A tryptophan in one of the target's loops was the landmark of this binding site, which also took in strand residues and a helical stretch. The target was an Activator of Hsp90 ATPase homologue 1/2-like C-terminal domain-containing protein from Bacteroidota, and the binder was a 115-residue nanobody. All structures and binding outcomes here were computed, not measured.

Target sequence: MMKRETVFSKDLPNKRLTVVREFDAPLELVWKAWTRSDMLDQWWAPKPWRAETKTMDFREGGFWLYCMKGPNGDHAWCRVDFKTIAPYQRITTGVSFCDEEGNKNPDMPTMDWRKEFSQSGDVTTVRVEISFPREADMETIIQMGFQEGFTAGLGNLDEYLQQYDQAGAVRAK

Starting nanobody: QLQLVESGGGLVQAGGSMRLSCAASRNVGFYFMGWHRQAPGKQRELVAKIQGDETDYADSVKGRFTISRDNTKNTVYLQMNSLKVEDTAVYYCAARTPLLPRAYWGQGTQVTVSS

Backbone model:
């Protein structure tokens, strides 16, 4: 398996993280993997955590509510509010930790995500910009292991896309 | 990068009490913190866990053990009362987040309960 490098850039003055990753997959498949809950549940969480979607209302003004489930019954609820959606190009969202009903936890950091998708040849690039209200919020997310964990999740996506393409070519028409 | 160091173990008579400490190298208020134990010849098992204000315990220790934390000292505690011989084990501190694929583990502290 060829492993693409995940590029993290930290911009403390602007309270922003930038993540760039390439995938050896067509844009339409990568877009699907980032926007369908049945696919996100398979790759989004760094192992041994897994994502389990409760609600996916994929539209501007909709939201994705899911649970990160870990060892020994550990769990954390997350909410992603969809702000803008330009199909196959860009998604902007607000991201929060929450309870199982989607009520945001005011003691946890919030984030604004901008995801951009592009294809050149057989390679799809995903660029993620994450903005924070305060430097302390950015530091908290970094201290919780975001760089290592998100890199691991993107590696899960690589594996998923390779397996999906093989299985999809055989099983789905 | 996160380091966890357990202390407070030792020899204690059955019926006695003991308090374990887990000192963290940084603030762990956002982590899922837990105490696990491994008795000779057995698999490591969760004993107690804490996240925010929520705690949970293994059935075998409910009512006898209390997990707590002091975020100003980056320390998690396990107060063990009414100790039994079957509580004899190496006790490990662990830390997890949903953003990190592996747990951080301490090196462990031995607790020996004599009859």
């Amino acid at each position: 398996m060829m492993k693409r490098e995940t590029v993290f850039s930290k911009d403390l003055p602007n309270k922003r993280l930038t993540v760039v990753r390439e995938f050896d997959a067509p844009l339409e498949l990568v877009w699907k993997a980032w926007t369908r809950s049945d696919m996100l549940d398979q790759w989004w969480a760094p192992k041994p955590w897994r994502a389990e979607t409760k609600t996916m209302d994929f539209r501007e003004g909709g939201f994705w509510l899911y649970c990160m489930k870990g060892p020994n019954g550990d769990h954390a609820w997350c909410r992603v509010d969809f702000k803008t959606i330009a199909p196959y190009q860009r998604i902007t969202t607000g991201v929060s930790f929450c309870d199982e009903e989607g009520n945001k936890n005011p003691d946890m950091p919030t984030m604004d995500w901008r995801k951009e998708f592009s294809q050149s040849g057989d390679v799809t690039t995903v660029r993620v910009e994450i903005s924070f209200p305060r430097e302390a919020d950015m530091e908290t997310i970094i201290q919780m292991g975001f760089q290592e964990g998100f890199t691991a999740g993107l590696g899960n996506l690589d594996e998923y896309l390779q397996q999906y393409d093989q299985a999809g070519a055989v099983r789905a028409k | 990068q996160l380091q966890l160091v357990e202390s407070g173990g030792g020899l204690v008579q059955a019926g006695g009490s003991m308090r374990l400490s887990c000192a963290a190298s940084r603030n762990v208020g956002f982590y899922f913190m837990g105490w696990h134990r491994q008795a000779p010849g057995k698999q490591r098992e969760l004993v107690a866990k804490i996240q925010g204000d929520e705690t949970d315990y293994a059935d075998s220790v409910k009512g006898r053990f209390t997990i707590s934390r002091d975020n100003t000292k980056n320390t998690v505690y396990l107060q063990m009362n009414s100790l039994k011989v079957e509580d004899t084990a190496v006790y490990y501190c662990a830390a997890r987040t949903p953003l990190l694929p592996r747990a951080y583990w301490g090196q462990g502290t031995q607790v020996t309960v004599s009859s």

Numbering ran sequentially along each chain, without an antibody scheme. The tryptophan, target W49, met the nanobody's F32 in CDR1 and T97 and P98 in CDR3, two of its binding loops. Each trial made replacements in the working design, the best nanobody so far, and was compared with it.

Trial 1 was F32L+P98H+R102P. F32 had rested against target W49, D74 and H75, and P98 against W49 and M68, while R102 in CDR3 formed a salt bridge with target E148. The variant came out far behind in the prediction and could not be placed reliably on the target, so no contacts were available to explain why.

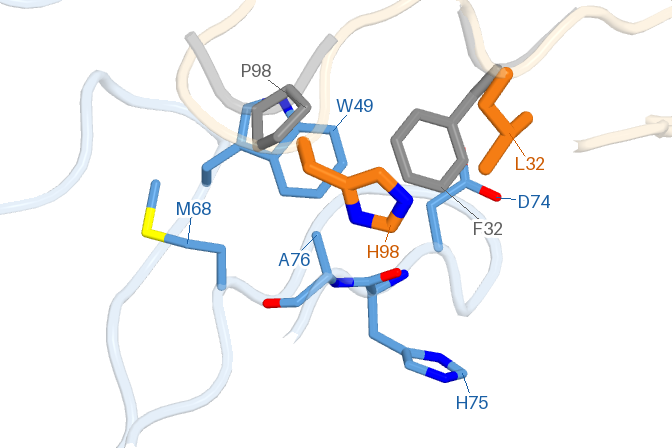
P98H and F32L are laid onto the earlier pose near target W49, M68, D74 and H75, with old side chains gray, new ones orange and target residues blue. These views use one predicted model apiece and draw its polar contacts as dashes; the description keeps to bonds found in a majority of the models.

Trial 2 made F30H+R96S. In CDR1, F30 had lain against target M108, T140 and M144; in CDR3, R96 had leaned on target P71. The pair was predicted to improve binding and entered the working design. H30 kept the same partners, and S96 only grazed target W49 and D74. Binder R26 gained a hydrogen bond to the target's Q143 backbone, and binder P101 reached target G149 and A152. Removing the bulky arginine may have let CDR3 settle against the helix, though neither replacement was tested alone.

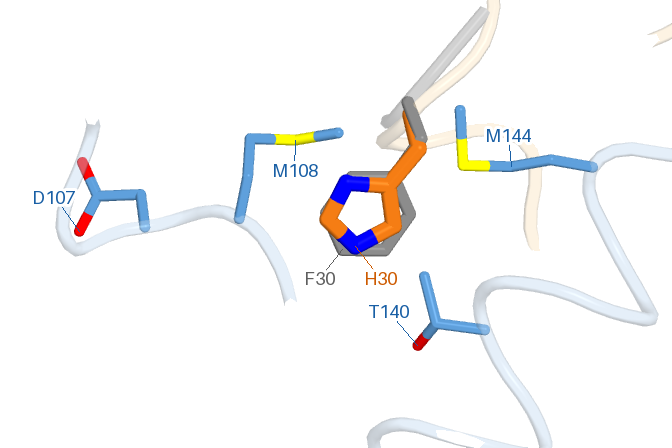
F30H is shown beside target D107, M108, T140 and M144.

In trial 3, T97N+R102K, the old threonine had hydrogen-bonded to target W49 through its own backbone, and had both packed against target M144 and bonded to its backbone. R102 had paired with target E148. The modelled interaction got weaker. N97 preserved the threonine's contacts, but K102 found no stable partner and binder P101 lost target G149 and A152. Even these conservative replacements may have shifted the loop.

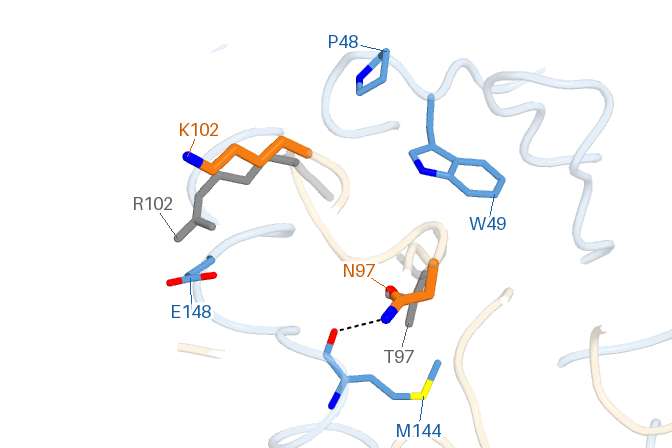
T97N and R102K appear with target P48, W49, M144 and E148.

Trial 4 combined H30Y+P98L+L99T. H30 had touched target M108, T140 and M144, and P98 target W49, M68 and A76. L99 in CDR3 had sat among target I141, M144 and F146, with a backbone hydrogen bond to G149. The calculation strongly disfavored the variant. Y30 kept its neighbors, L98 traded target A76 for F97, and T99 bonded to the M144 and G149 backbones but packed only against F146. Binder P101 again lost G149 and A152, and R102 its salt bridge. Giving up proline's rigidity or leucine's nonpolar bulk was a plausible cause.

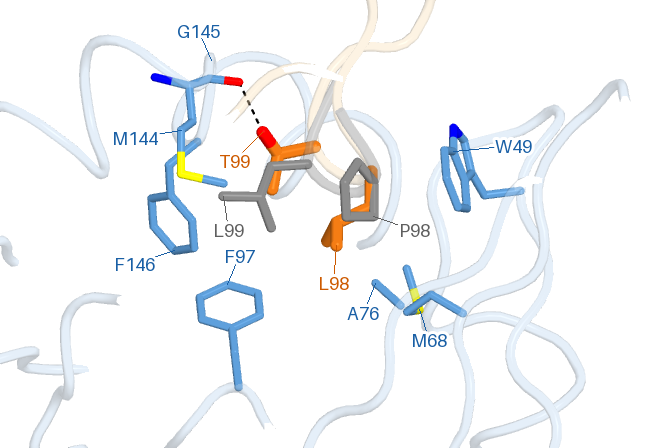
L99T and P98L are drawn among target W49, M68, F97, M144 and F146.

Trial 5, F32L+L99R, changed the ring beside target W49, D74 and H75 and the leucine among target I141, M144 and F146. By the model, this nanobody was much less likely to bind, and it had no dependable pose. Burying a charge among nonpolar side chains was probably costly, although the lost ring could also have mattered.

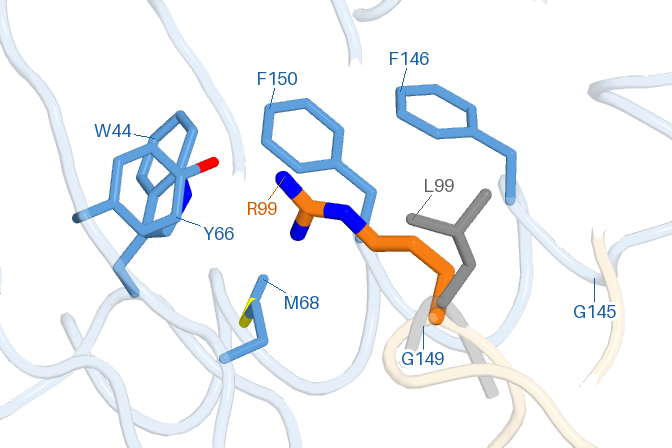
L99R is shown with target W44, Y66, M68, F146 and F150.

Trial 6 introduced F32T+L100G, replacing the same ring and a CDR3 leucine that had only brushed target P46, W49, M144, G145 and E148. It came out behind in the prediction. The nanobody docked differently, with T32 against target M144 and G100 just reaching F97 and M144. The aromatic ring may have helped set the earlier orientation, or glycine may have loosened CDR3.

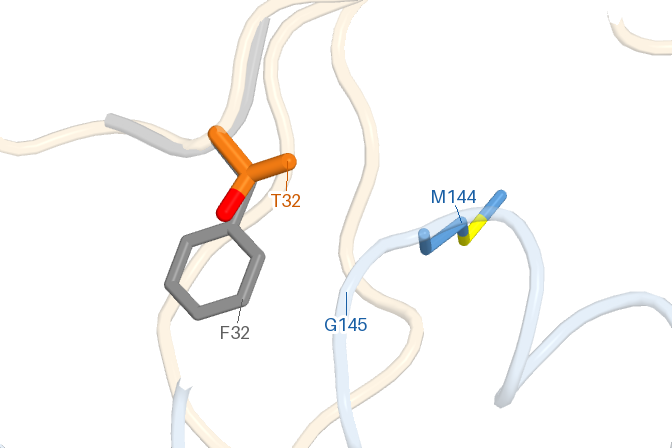
F32T appears near target M144 and G145, with the old binder laid onto the new pose.

Trial 7 was Y31F+F32Y+R102G. Y31 in CDR1 had contacted target Q143 and M144 and hydrogen-bonded to the Q143 backbone. F32 had lain on target W49, D74 and H75, and R102 had paired with E148. The calculation favored this set, which was carried forward. F31 kept only faint contact, while Y32 retained its packing and added a hydrogen bond to the target's H75 backbone. G102 bonded backbone to backbone with target K47, perhaps because glycine can adopt angles that other residues resist. In this combination, the salt bridge was dispensable.

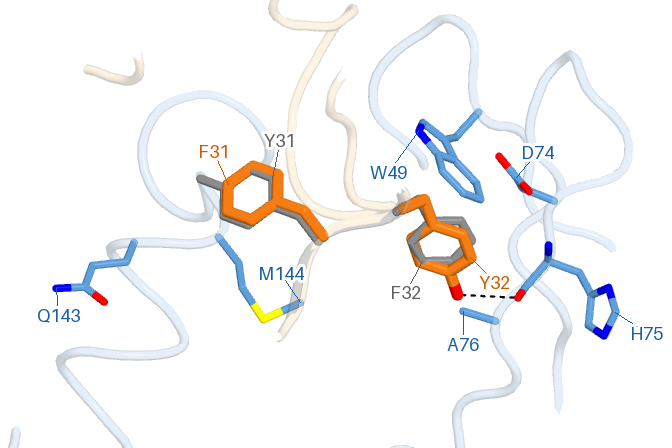
F32Y and Y31F are drawn with target W49, D74, H75, Q143 and M144.

Trial 8, G29R+Y32F, replaced a CDR1 glycine that had no lasting target contact and the tyrosine bonded to target H75. The modelled interaction got stronger, and the variant became the working design. R29 lightly touched target D107, and F32 held W49 and D74 but let go of H75. Binder F31 now packed against target M144, and binder L100 against G145. Attraction between the arginine and D107 may have helped, and the ring at position 32 seemed to matter more than its hydroxyl.

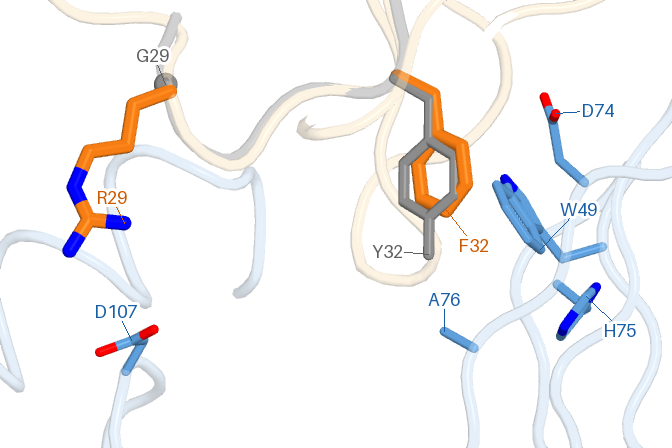
Y32F and G29R appear beside target W49, D74, H75 and D107.

Trial 9 made T97V+G102D+Y104V, all in CDR3. T97 had bonded to target W49 and M144, G102 to target K47, and Y104 had skimmed target E148. The replacements were predicted to impair binding greatly. V97, similar in shape to threonine but without its hydroxyl, lost the bond to M144. D102 and V104 made no steady contacts, and binder L99 and L100 lost their packing against target F97 and G145, respectively. The missing hydrogen bonds probably left the loop less well anchored.

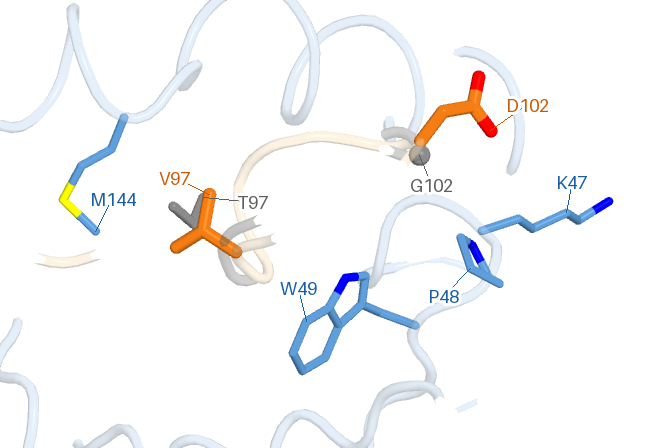
T97V and G102D are shown with target K47, P48, W49 and M144.

In trial 10, F31N+K49R+P98L, the old phenylalanine had covered target M144, and the proline target W49, M68 and A76. Binder K49 in CDR2 had formed a salt bridge with target D74 and a hydrogen bond to the N72 backbone. This variant fell far behind in the prediction. N31 lost contact and binder L99 lost target F97, which L98 now touched. Yet R49 kept the lysine's interactions and added packing, and binder Q51 gained a bond to target H75. The contacts did not fully explain the result, though L98 may have crowded L99.

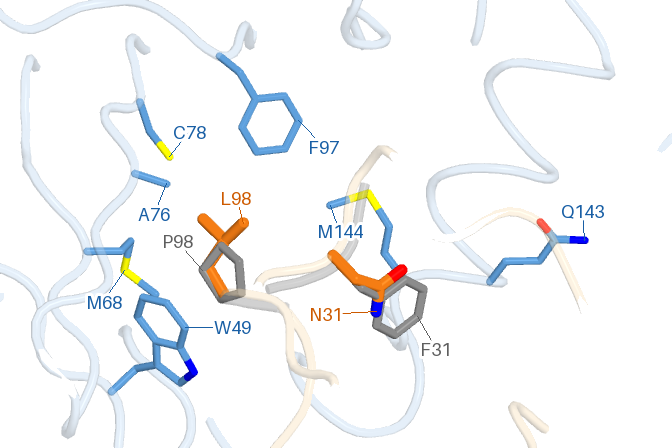
P98L and F31N are drawn among target W49, M68, A76, F97 and M144.

Trial 11 combined F31Q+K49H+T97Y. F31 had engaged target M144, K49 target N72 and D74, and T97 target W49 and M144. Binding became much less likely, by the model, and no trustworthy pose emerged. Tyrosine may have been too large for the threonine's place, and a mostly neutral histidine would have been a poor partner for D74.

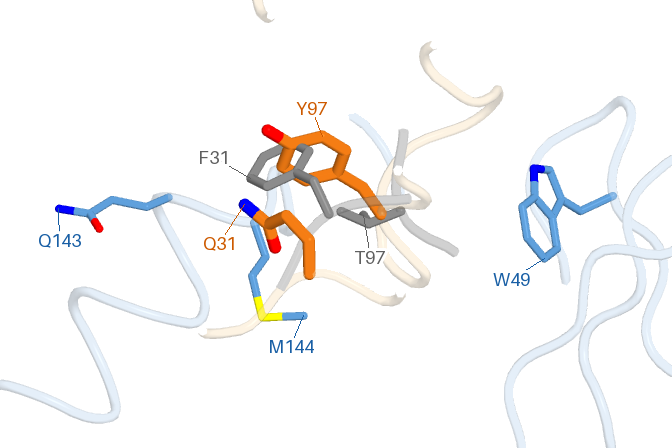
T97Y and F31Q appear with target W49, Q143 and M144.

Trial 12 was T97M+L99R+G102W. T97 had linked target W49 and M144, L99 had nestled among target F97, I141, M144 and F146, and G102 had bonded to target K47. The set was heavily disfavored by the calculation. Its placement was uncertain, so a buried charge and excess bulk in CDR3 remained only possible explanations.

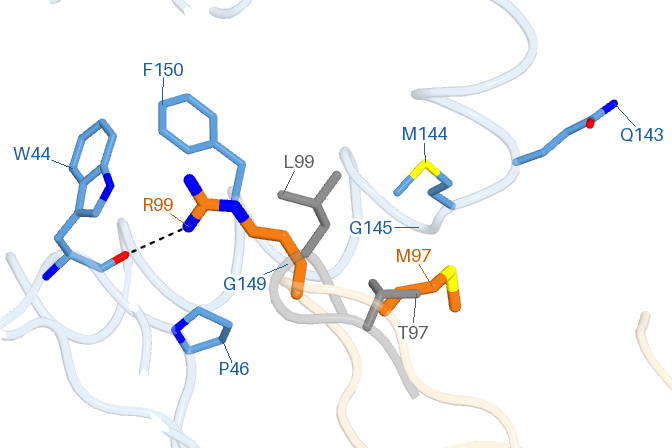
L99R and T97M are shown near target W44, P46, M144, G149 and F150.

Trial 13 introduced F32T+E54S+G102D. F32 had pressed on target W49 and D74, G102 had bonded to target K47, and E54 in CDR2 had no regular partner. The modelled interaction got much weaker. T32 merely grazed target D74, D102 only brushed K47 and P48, and S54 stayed unengaged, while binder L99 lost target F97. Loss of the ring and of the glycine's backbone bond seemed the likelier causes.

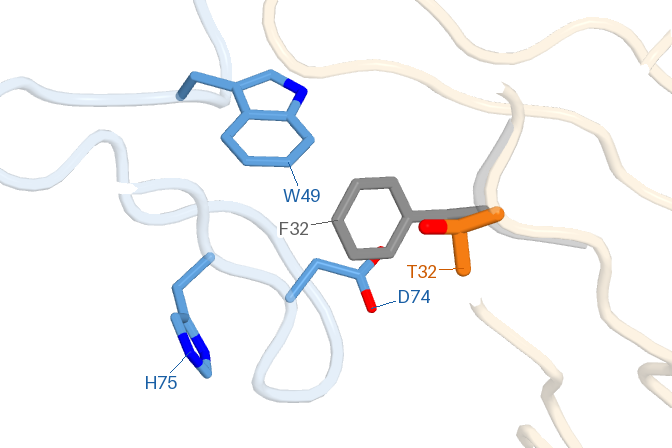
F32T is drawn beside target W49, D74 and H75.

Trial 14 made F31G+T97Q+L100V. F31 had rested on target M144, T97 had bonded to W49 and M144, and L100 had lain over target G145. The variant was predicted to impair binding severely and gave no reliable pose. Stripping away a ring and lengthening residue 97 may have spoiled the fit around M144.

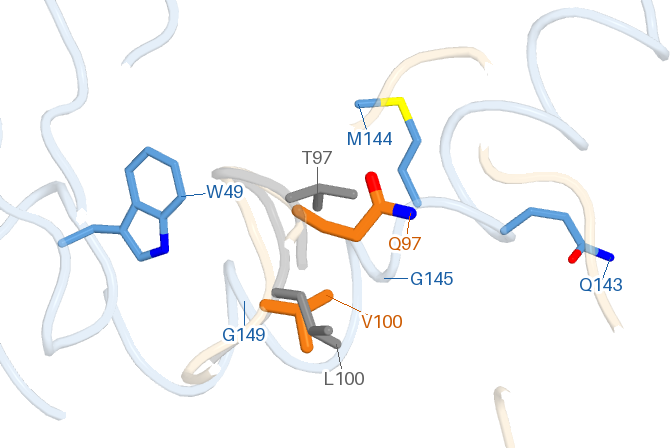
L100V and T97Q appear with target W49, M144, G145 and G149.

Trial 15 was R26K+P98L+L99I. R26 in CDR1 had packed against target Q143 and bonded to its backbone, and P98 had touched target W49, M68 and A76. L99 had contacted target F97, I141, M144 and F146 and bonded to G149. The variant came out far behind in the prediction. K26 lost contact, L98 added target F97, and I99 lost both F97 and the G149 bond, while binder L100 left G145. As in trials 4 and 10, leucine at 98 may have distorted the loop, though it was never tested alone.

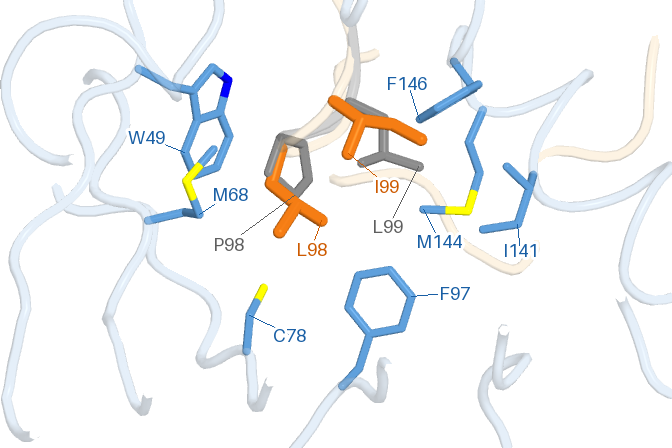
L99I and P98L are shown among target W49, M68, F97, I141, M144 and F146.

The best design overall came from trial 8 and carried G29R+F30H+Y31F+R96S+R102G. It was predicted to bind far better than the start, with a confidently modelled interface.

Final nanobody: QLQLVESGGGLVQAGGSMRLSCAASRNVRHFFMGWHRQAPGKQRELVAKIQGDETDYADSVKGRFTISRDNTKNTVYLQMNSLKVEDTAVYYCAASTPLLPGAYWGQGTQVTVSS

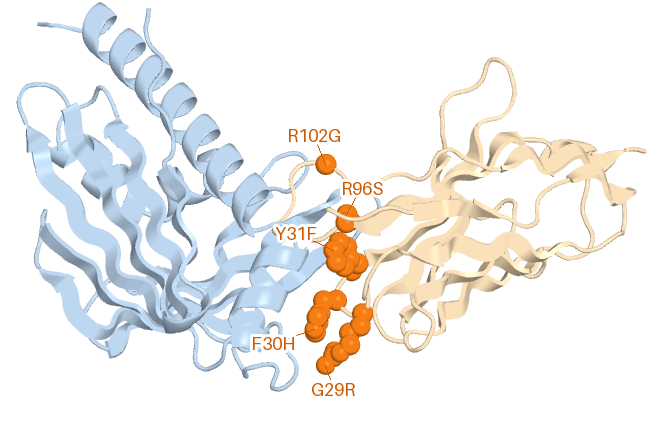
The whole final complex is shown with the target pale blue, the binder pale orange and the side chains that differ from the start as orange spheres.

Against this target, the predictions favored a closely fitted CDR3: a small hydroxyl-bearing T97 between target W49 and M144, a rigid P98 on target W49, M68 and A76, and a nonpolar L99 among target F97, I141, M144 and F146. Binder L100 and P101 continued the contact along target G145 to A152, and a flexible G102 bonded to target K47. Around this core, the favored nanobody had an aromatic residue at 32 beside target W49, rings at 30 and 31 over target M144, R26 at target Q143, framework L46 on target N72, and a positive K49 facing target D74. The disfavored variants removed the ring at 32, replaced T97 or P98, or put a charged or beta-branched residue at 99. Because replacements always came in groups, these were patterns to avoid in the predictions, with no single replacement shown to be responsible.